# Fitting an antibody to the surface of ThiS

The surface this antibody Fv covers is a patch of β-strands and neighbouring loops, edged by a short stretch of helix. It mixes aliphatic side chains, charged residues and exposed backbone. It belongs to the target, thiamine biosynthesis protein ThiS from Candidatus Hadarchaeia.

Target sequence: MADIKVTVKQAGKKNKREIRLDPHTTIADLLRKLGYSRETVVVRRNEKIVAEEERISDGDLIEILTIVTGG

Starting binder: VH: EVQLVQSGAEVKKPGSSVKVSCKASGGTDRDYLISWVRQAPGQGLEWMGVILPIRGMPNYAQKFQGRVTITADESTSTAYMELSSLRSEDTAVYYCARIGLKYESLHAEYWGQGTLVTVSS VL: NFMLTQPHSVSESPGKTVTISCTRSSGSIDDTWVQWYQQRPGSAPTTVIYEDSKRPSGVPDRFSGSIDSSSNSASLTISGLKTEDEADYYCQSNDDNVIILVFGGGTKLTVL

Computed backbone of the complex, before any changes:
């Protein structure tokens, strides 16, 4: 299967970027690739909060919201 | 439509603590933040901290780190803000505000009515 | 960290137009969305503009928001001023850590 293309942004910010991913990539895999700790973020896929084990589809909009208590 | 109802006004002595509640009614979304913002008499709005109730994940303004505790009870749709070691300059109206996660912006969509906390000897 | 600077007060006659500015001190005004809140005396704030220029349901279209990237500022414009518009107005944006709300100092609007 060909790579999938997704749009990734930080929630609340305007800048977006496209990322190419393996078609079997999960939210957890994406977070790991981008260097996020799963316990510090909430992820929306196409405007809905999703679990980390969910698969990512071609054309998805992935928004990452960091919620960190600083310490 | 969501409504946020806060606990009543309090008069506190310096050095004590206050715990303000913020109960949500209406609405079906579980994807929101509750932010706490205070306003001293004649002053502007000051952000104190926030919680994601569904995950119990708080974040605090550095100014209040160590004195503020923000919690949520998902079963009662209620958030709490506790401020300890109160001083006279903590006299303010304390607001809770709901931030919906379905918008591009992270803005306060709904506000509680405010809770006046007066700290005096 | 950055500041949002608003004029302390503005005044204008009923039926006229007023513009309230909100200037960001560092970083770009375009990084995050700008909101505007109205606060009448003795009341909680309410949202009149979100996502730079959008109005919540029930907010009249005489309230508009805009961004000026060249001056690193946002503006709230109220046309057809009514006496009920007399209130404090706060702009708000988000820090680089977007869960942190950053408020402007507020502007007192007097309708004479």
């Amino acid at each position: 299967m060909a790579d999938i293309k997704v749009t990734v942004k930080q929630a609340g910010k305007k800048n977006k970027r496209e990322i190419r991913l393996d078609p079997h990539t999960t939210i957890a895999d994406l977070l790991r690739k981008l260097g996020y700790s799963r316990e510090t973020v909430v992820v929306r896929r196409n405007e809905k909060i999703v679990a980390e084990e969910e698969r990512i589809s071609d054309g998805d909009l992935i928004e990452i919201l960091t919620i960190v208590t600083g310490g | 439509e969501v409504q946020l109802v806060q606990s009543g006004a309090e008069v506190k002595k310096p050095g004590s603590s206050v715990k303000v509640s913020c109960k949500a009614s209406g609405g079906t979304d579980r994807d929101y933040l509750i932010s706490w913002v205070r306003q001293a008499p004649g002053q502007g709005l000051e952000w104190m901290g926030v919680i994601l109730p569904i995950r119990g994940m708080p974040n605090y303004a550095q100014k209040f780190q160590g004195r503020v505790t923000i919690t949520a009870d998902e079963s009662t749709s209620t958030a709490y803000m506790e401020l300890s070691s109160l001083r006279s300059e903590d006299t303010a109206v304390y607001y809770c505000a709901r931030i919906g996660l379905k918008y591009e912006s992270l803005h306060a969509e709904y506000w509680g009515q405010g809770t006046l906390v007066t700290v005096s000897s | 960290n950055f500041m949002l600077t608003q004029p302390h007060s503005v005044s204008e006659s009923p039926g006229k137009t007023v513009t309230i500015s909100c200037t960001r001190s560092s970083g770009s005004i375009d990084d995050t969305w700008v909101q505007w809140y109205q606060q009448r005396p003795g009341s909680a704030p309410t949202t009149v503009i979100y996502e730079d220029s959008k109005r919540p349901s029930g907010v009249p279209d005489r309230f508009s928001g805009s961004i000026d990237s060249s001056s690193n500022s946002a503006s709230l414009t109220i046309s057809g001023l009514k006496t009920e518009d007399e209130a404090d107005y706060y702009c708000q944006s988000n820090d680089d850590n977007v869960i942190i709300l950053v408020f402007g100092g507020g502007t007192k609007l007097t309708v004479l």

All structures and binding effects here are computed, not measured. Binder residues are marked HC (heavy chain) or LC (light chain) and numbered sequentially along each chain; unmarked residues belong to the target. Each round is compared with the parent sequence, meaning the best design so far.

## 1. HC D31K and HC L52S

Q: Is the variant with HC D31K and HC L52S a stronger binder than the parent sequence?

A: No, it is predicted to be weaker, and is set aside. HC Lys31 rests against Ile49 as the aspartate did, but HC Ser52 hardly reaches Ile67, which the leucine covered. HC Arg55 replaces HC Met57 against Ile67. Lost hydrophobic contact may be responsible, though the charge reversal could contribute.

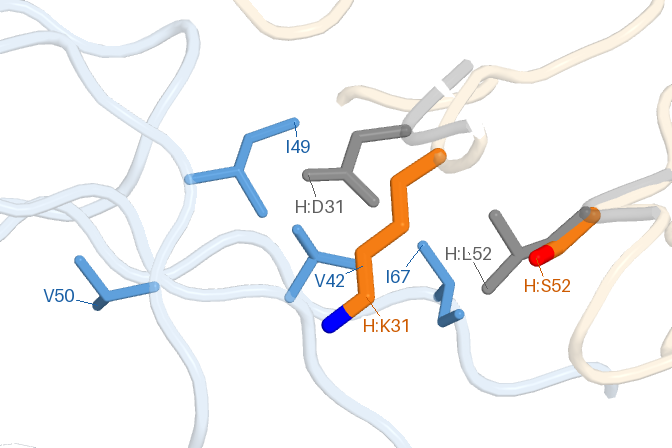
HC D31K and HC L52S near Ile49 and Ile67, with the old binder overlaid on the new pose (old side chains gray, new orange, target blue). Dashes in these pictures mark polar contacts in a single prediction; the description keeps to bonds found in a majority of the models.

## 2. HC L101Y and HC E104I

Q: What verdict would you give HC L101Y with HC E104I, both in CDR-H3?

A: Unfavourable; predicted binding goes down, so neither is kept. HC Tyr101 retains the leucine's contacts, adds packing against Ala11 and Arg44, and hydrogen-bonds to the Val42 and Glu63 backbones. HC Ile104 trades the Lys9 salt bridge for a backbone bond to Gly12, while HC Tyr103 loses its bond to Arg44. The larger ring may fit awkwardly, but neither substitution is isolated.

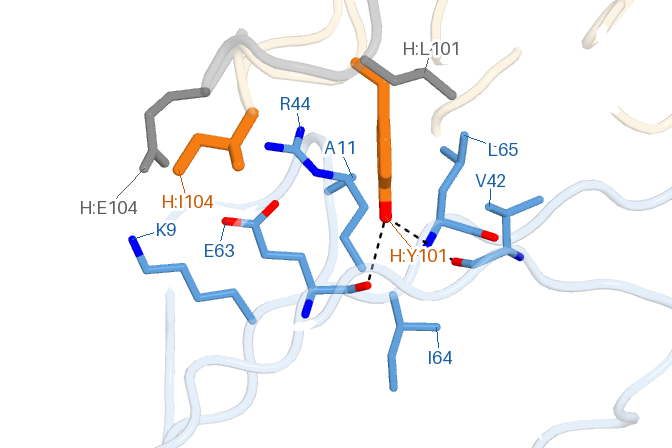
HC L101Y and HC E104I among Lys9, Arg44, Glu63 and Leu65.

## 3. LC W33S

Q: Would you expect LC W33S to help this binder engage the target?

A: No, modelled engagement seems unaffected, and the parent sequence stays. The framework tryptophan lies against Gly12 and Lys14, which serine only grazes. The backbone bond from LC Asp96 to Lys13 also disappears. These contacts apparently contribute little here.

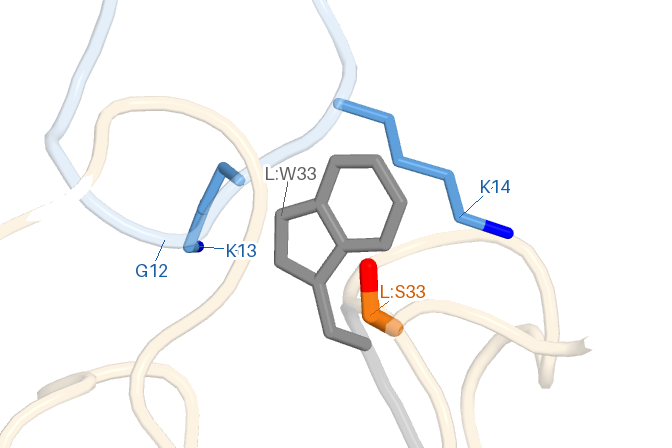
LC W33S beside Gly12, Lys13 and Lys14.

## 4. HC Y103H

Q: How should HC Y103H be ranked against the parent sequence?

A: Level with it in predicted binding, so tyrosine remains. HC Tyr103 bonds to Arg44 through its backbone, whereas histidine makes only marginal contact. That bond appears dispensable.

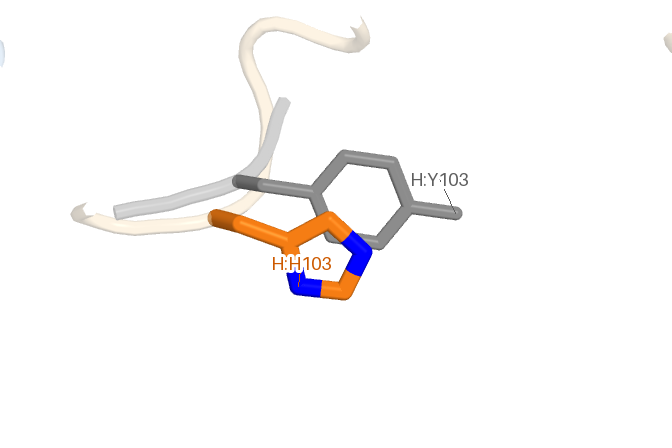
HC Y103H, with no target residue close enough to draw.

## 5. HC L52W and LC V98Y

Q: So if I introduce HC L52W and LC V98Y, does binding go down?

A: Yes, it drops in the prediction, and both are discarded. HC Trp52 keeps the Ile67 contact and adds Val42. In CDR-L3, LC Tyr98 lies against Ala11 and Leu65, where valine met Gly12 and Lys13. Either aromatic may be too bulky for its site.

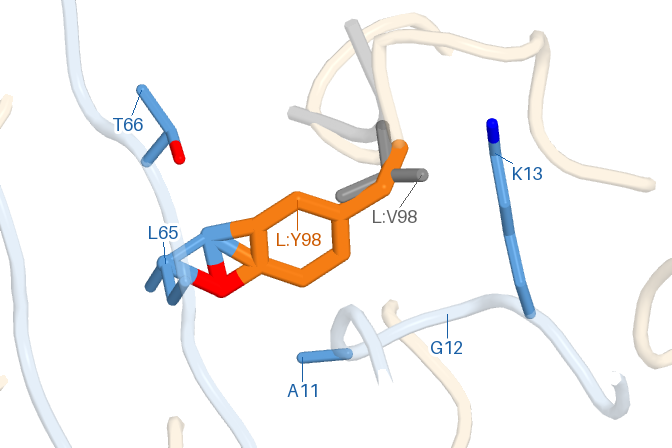
LC V98Y near Ala11, Gly12, Lys13 and Leu65.

## 6. HC L33F and LC V98Y

Q: Does HC L33F with LC V98Y make a stronger binder than the parent sequence?

A: No, computed binding is weaker, so the parent sequence stands. HC Phe33 presses on Leu65 and Ile67, which leucine only brushed. LC Tyr98 leaves Gly12 and Lys13 for Ala11 and the Ile64 to Thr66 stretch, hydrogen-bonding to that stretch's backbone. These added contacts do not explain the decline. LC V98Y is a suspect because round 5 shares it, though it is not tested alone.

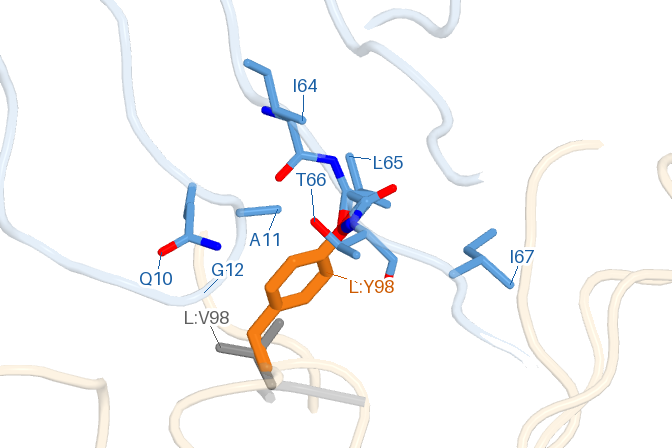
LC V98Y alongside Ala11, Ile64, Leu65 and Thr66.

## 7. HC Y103L

Q: What verdict would you give HC Y103L?

A: Neutral; predicted binding is flat, and leucine is not adopted. The backbone bond to Arg44 again goes without evident cost. Elsewhere, HC Leu106 gains contact with Ala11 while LC Trp33 loses Gly12.

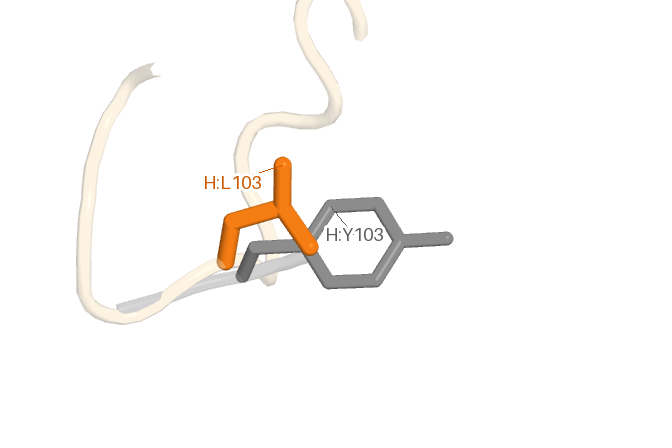
HC Y103L, with no target residue within drawing range.

## 8. LC W33S and LC I99S

Q: Would you expect LC W33S with LC I99S to help engagement?

A: No, modelled engagement is about the same, and neither is kept. LC Ser33 gives up packing against Gly12 and Lys14, and LC Ser99 gives up the isoleucine's hold on Leu65 and Ile67. HC Tyr103 also loses its Arg44 bond. The contacts do not explain why so much loss is tolerated.

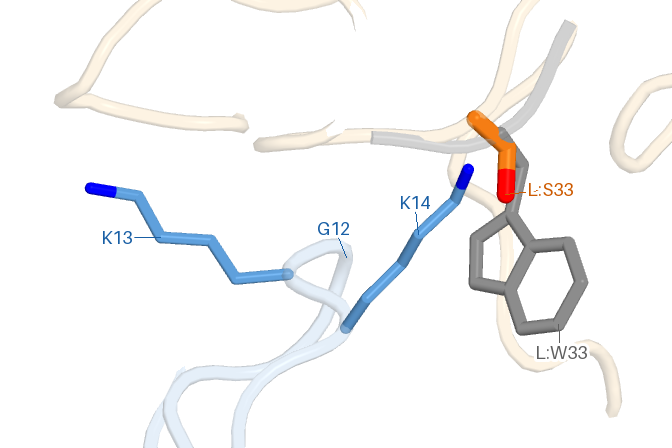
LC W33S facing Gly12, Lys13 and Lys14.

## 9. HC R55Y and LC D30E

Q: Where does HC R55Y with LC D30E rank against the parent sequence?

A: Level in computed binding, so nothing carries forward. In CDR-H2, the arginine's hydrogen bond to the Val41 backbone gives way to tyrosine packing against Val42 and Ile49, plausibly an even trade. LC Glu30, like aspartate, only skims Lys14.

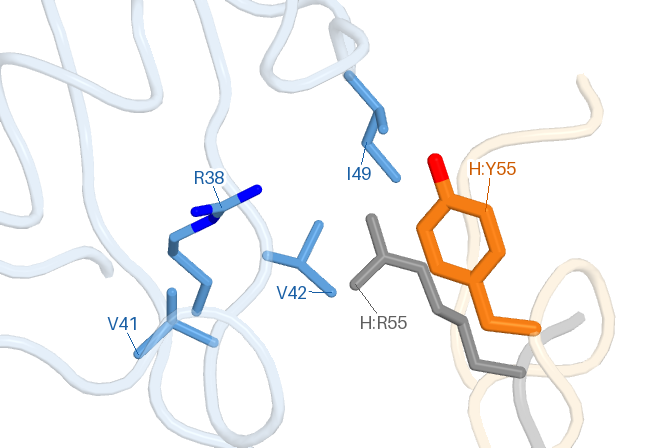
HC R55Y near Arg38, Val41, Val42 and Ile49.

## 10. HC R55Y

Q: If I introduce HC R55Y alone, does binding go down?

A: No, predicted binding holds steady, and arginine stays. The same exchange of a polar bond for contact with Val42 and Ile49 occurs. This suggests that LC D30E masks no substantial effect in round 9.

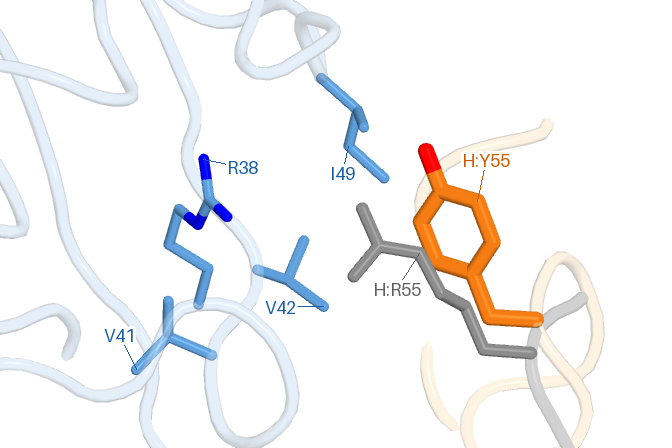
HC R55Y with Val41, Val42 and Ile49.

## 11. HC D31M and HC Y103Q

Q: Is the variant with HC D31M and HC Y103Q a stronger binder?

A: No, it is predicted to be equivalent, and the parent sequence remains. HC Met31 meets Ile49 just as aspartate does, so a greasier side chain finds no new partner. HC Gln103 loses the backbone bond to Arg44, as histidine and leucine do.

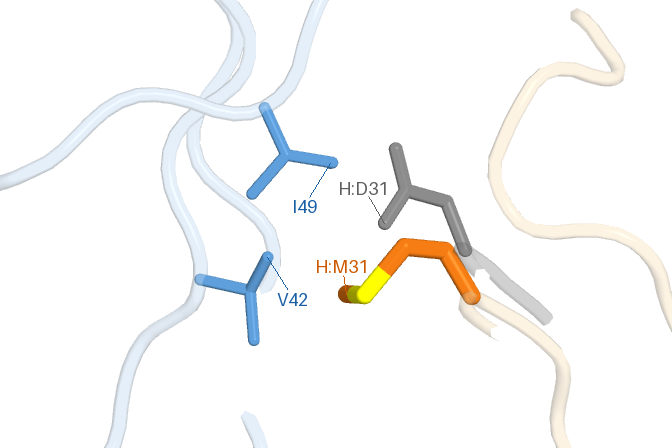
HC D31M beside Val42 and Ile49.

## 12. LC D30F and LC V98I

Q: What is your verdict on LC D30F with LC V98I?

A: Neutral; computed binding is flat, so both are dropped. LC Phe30 and LC Thr32 gain backbone bonds to Lys14 without apparent benefit. LC Ile98 preserves the valine's contacts with Gly12 and Lys13, consistent with that site accepting a compact, branched side chain.

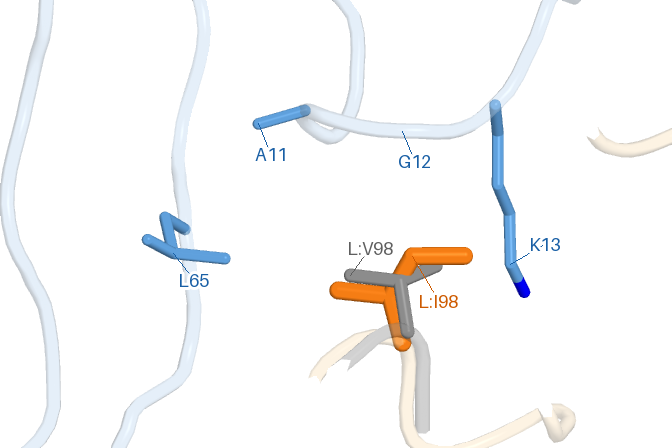
LC V98I near Ala11, Gly12, Lys13 and Leu65.

## 13. LC I99L

Q: Should LC I99L help the binder engage ThiS?

A: No, predicted engagement seems unaffected, and isoleucine stays. Leucine keeps Ile67 but loses Leu65. Together with round 8, this suggests a position tolerant of different shapes.

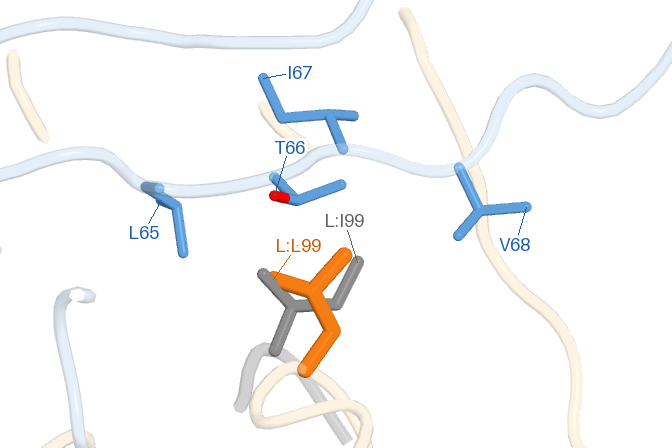
LC I99L beside Leu65, Thr66, Ile67 and Val68.

## 14. HC D31E and LC D52W

Q: How should HC D31E with LC D52W be ranked against the parent sequence?

A: Above it in predicted binding, and both carry forward. In CDR-H1, HC Glu31 keeps the Ile49 packing and adds a salt bridge to Arg44, contact with Lys48 and a hydrogen bond to the Ile49 backbone. Its extra methylene probably gives the carboxylate a reach that aspartate lacks, while lysine and methionine offer length without negative charge.

In CDR-L2, LC Trp52 replaces a salt bridge to Lys14 with packing on that residue. HC Leu33 gains Leu65 and HC Met57 gains Val42, while HC Tyr103 loses its Arg44 bond and LC Trp33 leaves Gly12. The credit cannot be divided between the substitutions.

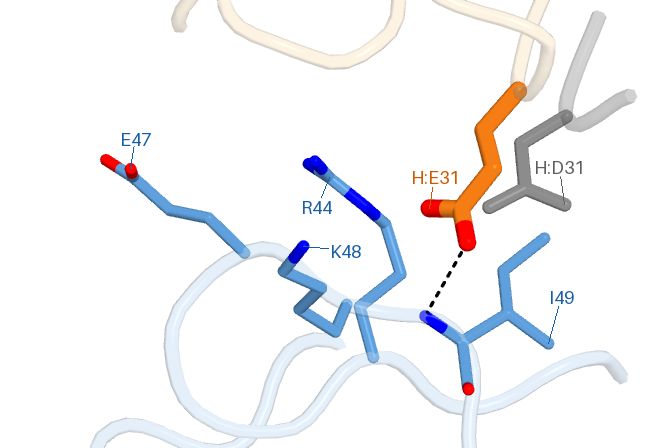
HC D31E among Arg44, Glu47, Lys48 and Ile49.

## 15. LC D96P

Q: So if I now introduce LC D96P, does binding go down?

A: No, predicted binding goes up, and proline joins the parent sequence. It loses the aspartate's backbone bond to Lys13 and scarcely meets the target, while LC Val98 leaves Gly12 and Lys13. Packing grows elsewhere: HC Leu52 on Ile49, HC Asn59 on Ile67 and HC Leu101 on Leu65. Proline restricts the backbone, so it may shape CDR-L3 in a way that seats the whole Fv better.

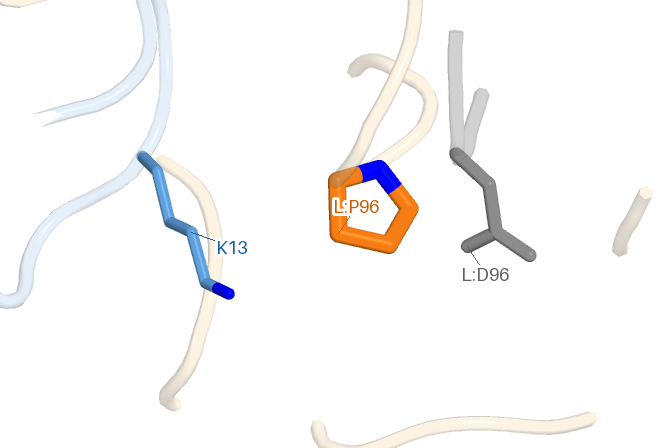
LC D96P next to Lys13.

## 16. HC P58S and HC E104L

Q: Is the variant with HC P58S and HC E104L a stronger binder than the parent sequence?

A: Yes, it is predicted to be stronger, and both are kept. HC Leu104 surrenders salt bridges to Lys9 and Lys16, retains the backbone bond to Gly12, and nestles against Lys9, Ala11 and Glu63. A neutral side chain may suit a site with acidic Glu63 nearby; the isoleucine in round 2 is hard to compare because it comes with HC L101Y.

HC Ser58 stays peripheral, like the proline, but could alter loop flexibility, so credit belongs to the pair. LC Trp33, LC Pro96 and LC Ile99 gain contacts with Lys13, Gln10 and Thr66 respectively, while HC Leu52 loses Ile49 and LC Val98 loses Thr69.

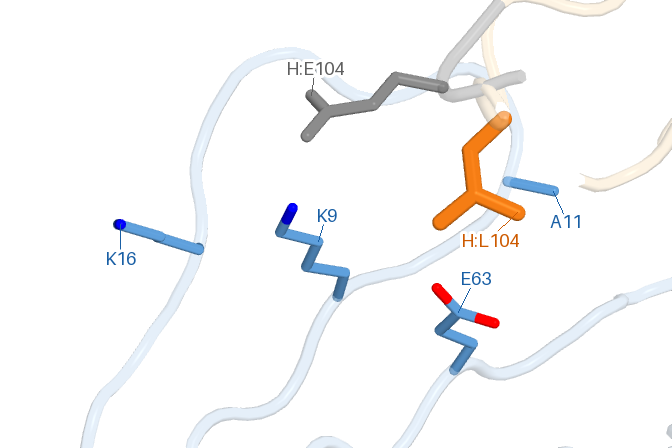
HC E104L amid Lys9, Ala11, Lys16 and Glu63.

## 17. LC W52Y and LC N97L

Q: What verdict would you give LC W52Y with LC N97L?

A: Neutral; modelled binding is flat, and the parent sequence stands. Either aromatic lies against Lys14, and LC Leu97 keeps the bond to Gln10, which uses the binder's backbone. At Gly12, new contacts from LC Thr32 and LC Trp33 may offset a bond lost by LC Asn94.

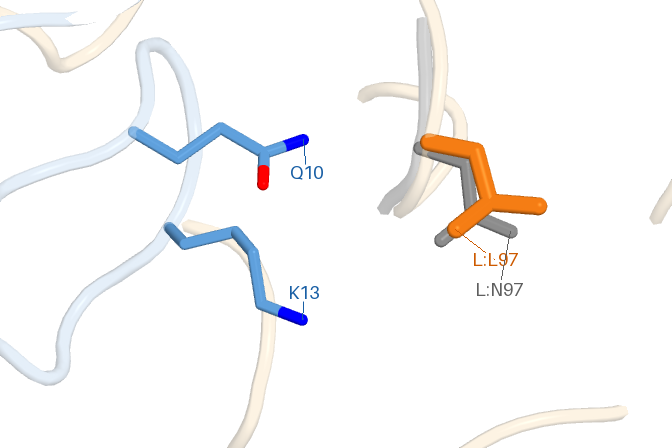
LC N97L near Gln10 and Lys13.

## 18. HC L52I and LC T32R

Q: Would you expect HC L52I with LC T32R to help engagement?

A: No, the pair is predicted to hinder it severely and is rejected. In the parent sequence, HC Leu52 covers Val42 and Ile67, while LC Thr32 only brushes Gly12 and Lys14. The variant cannot be placed reliably, so its contacts are unknown. A poorly fitting β-branch, or repulsion between arginine and Lys14, remains conjecture.

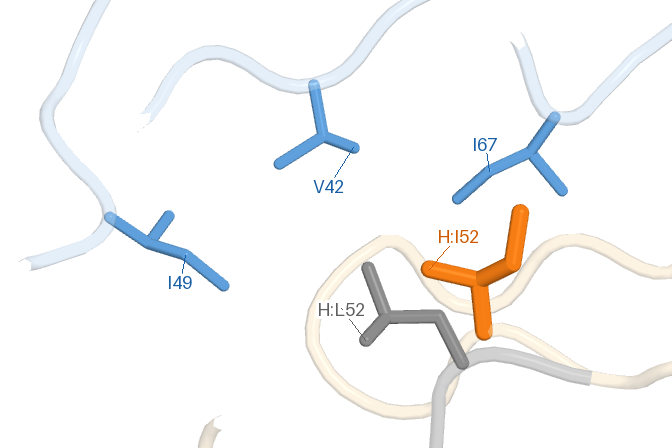
HC L52I near Val42, Ile49 and Ile67, with the variant overlaid on the earlier design's pose.

## What ThiS wants from a binder

The best design comes from round 16 and carries HC D31E, HC P58S, HC E104L, LC D52W and LC D96P. It is predicted to bind far better than the start, with a confidently modelled interface.

Final binder: VH: EVQLVQSGAEVKKPGSSVKVSCKASGGTDREYLISWVRQAPGQGLEWMGVILPIRGMSNYAQKFQGRVTITADESTSTAYMELSSLRSEDTAVYYCARIGLKYLSLHAEYWGQGTLVTVSS VL: NFMLTQPHSVSESPGKTVTISCTRSSGSIDDTWVQWYQQRPGSAPTTVIYEWSKRPSGVPDRFSGSIDSSSNSASLTISGLKTEDEADYYCQSNDPNVIILVFGGGTKLTVL

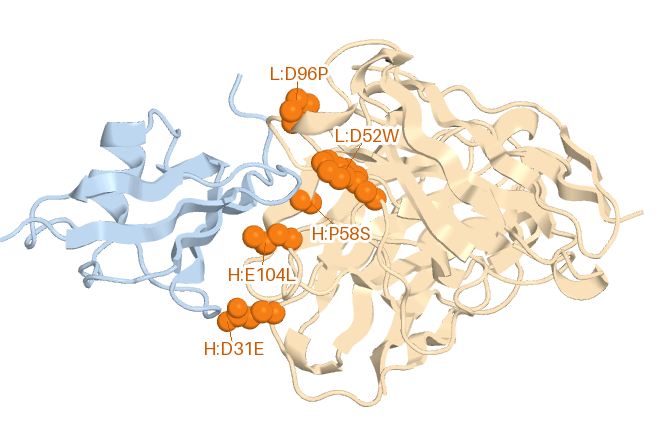
The final complex, with the target pale blue, the binder pale orange and side chains that differ from the start as orange spheres.

The predictions favour aliphatic cover over Val42, Leu65 and Ile67, supplied by HC Leu52, HC Met57 and HC Leu101. Judging from paired substitutions, they also favour a long acidic side chain at HC 31 to reach Arg44, leucine at HC 104 between Lys9 and Glu63, and an aromatic at LC 52 against Lys14. The light chain follows the Gln10 to Lys14 stretch with backbone hydrogen bonds, and proline is preferred to aspartate at LC 96.

HC 55, HC 103, LC 30, LC 33 and LC 99 tolerate the replacements tried. The predictions discourage replacing HC Leu52, or placing tyrosine at LC 98 or HC 101, lysine at HC 31 or arginine at LC 32, although each warning rests on paired substitutions. Extra contacts alone do not ensure better predicted binding.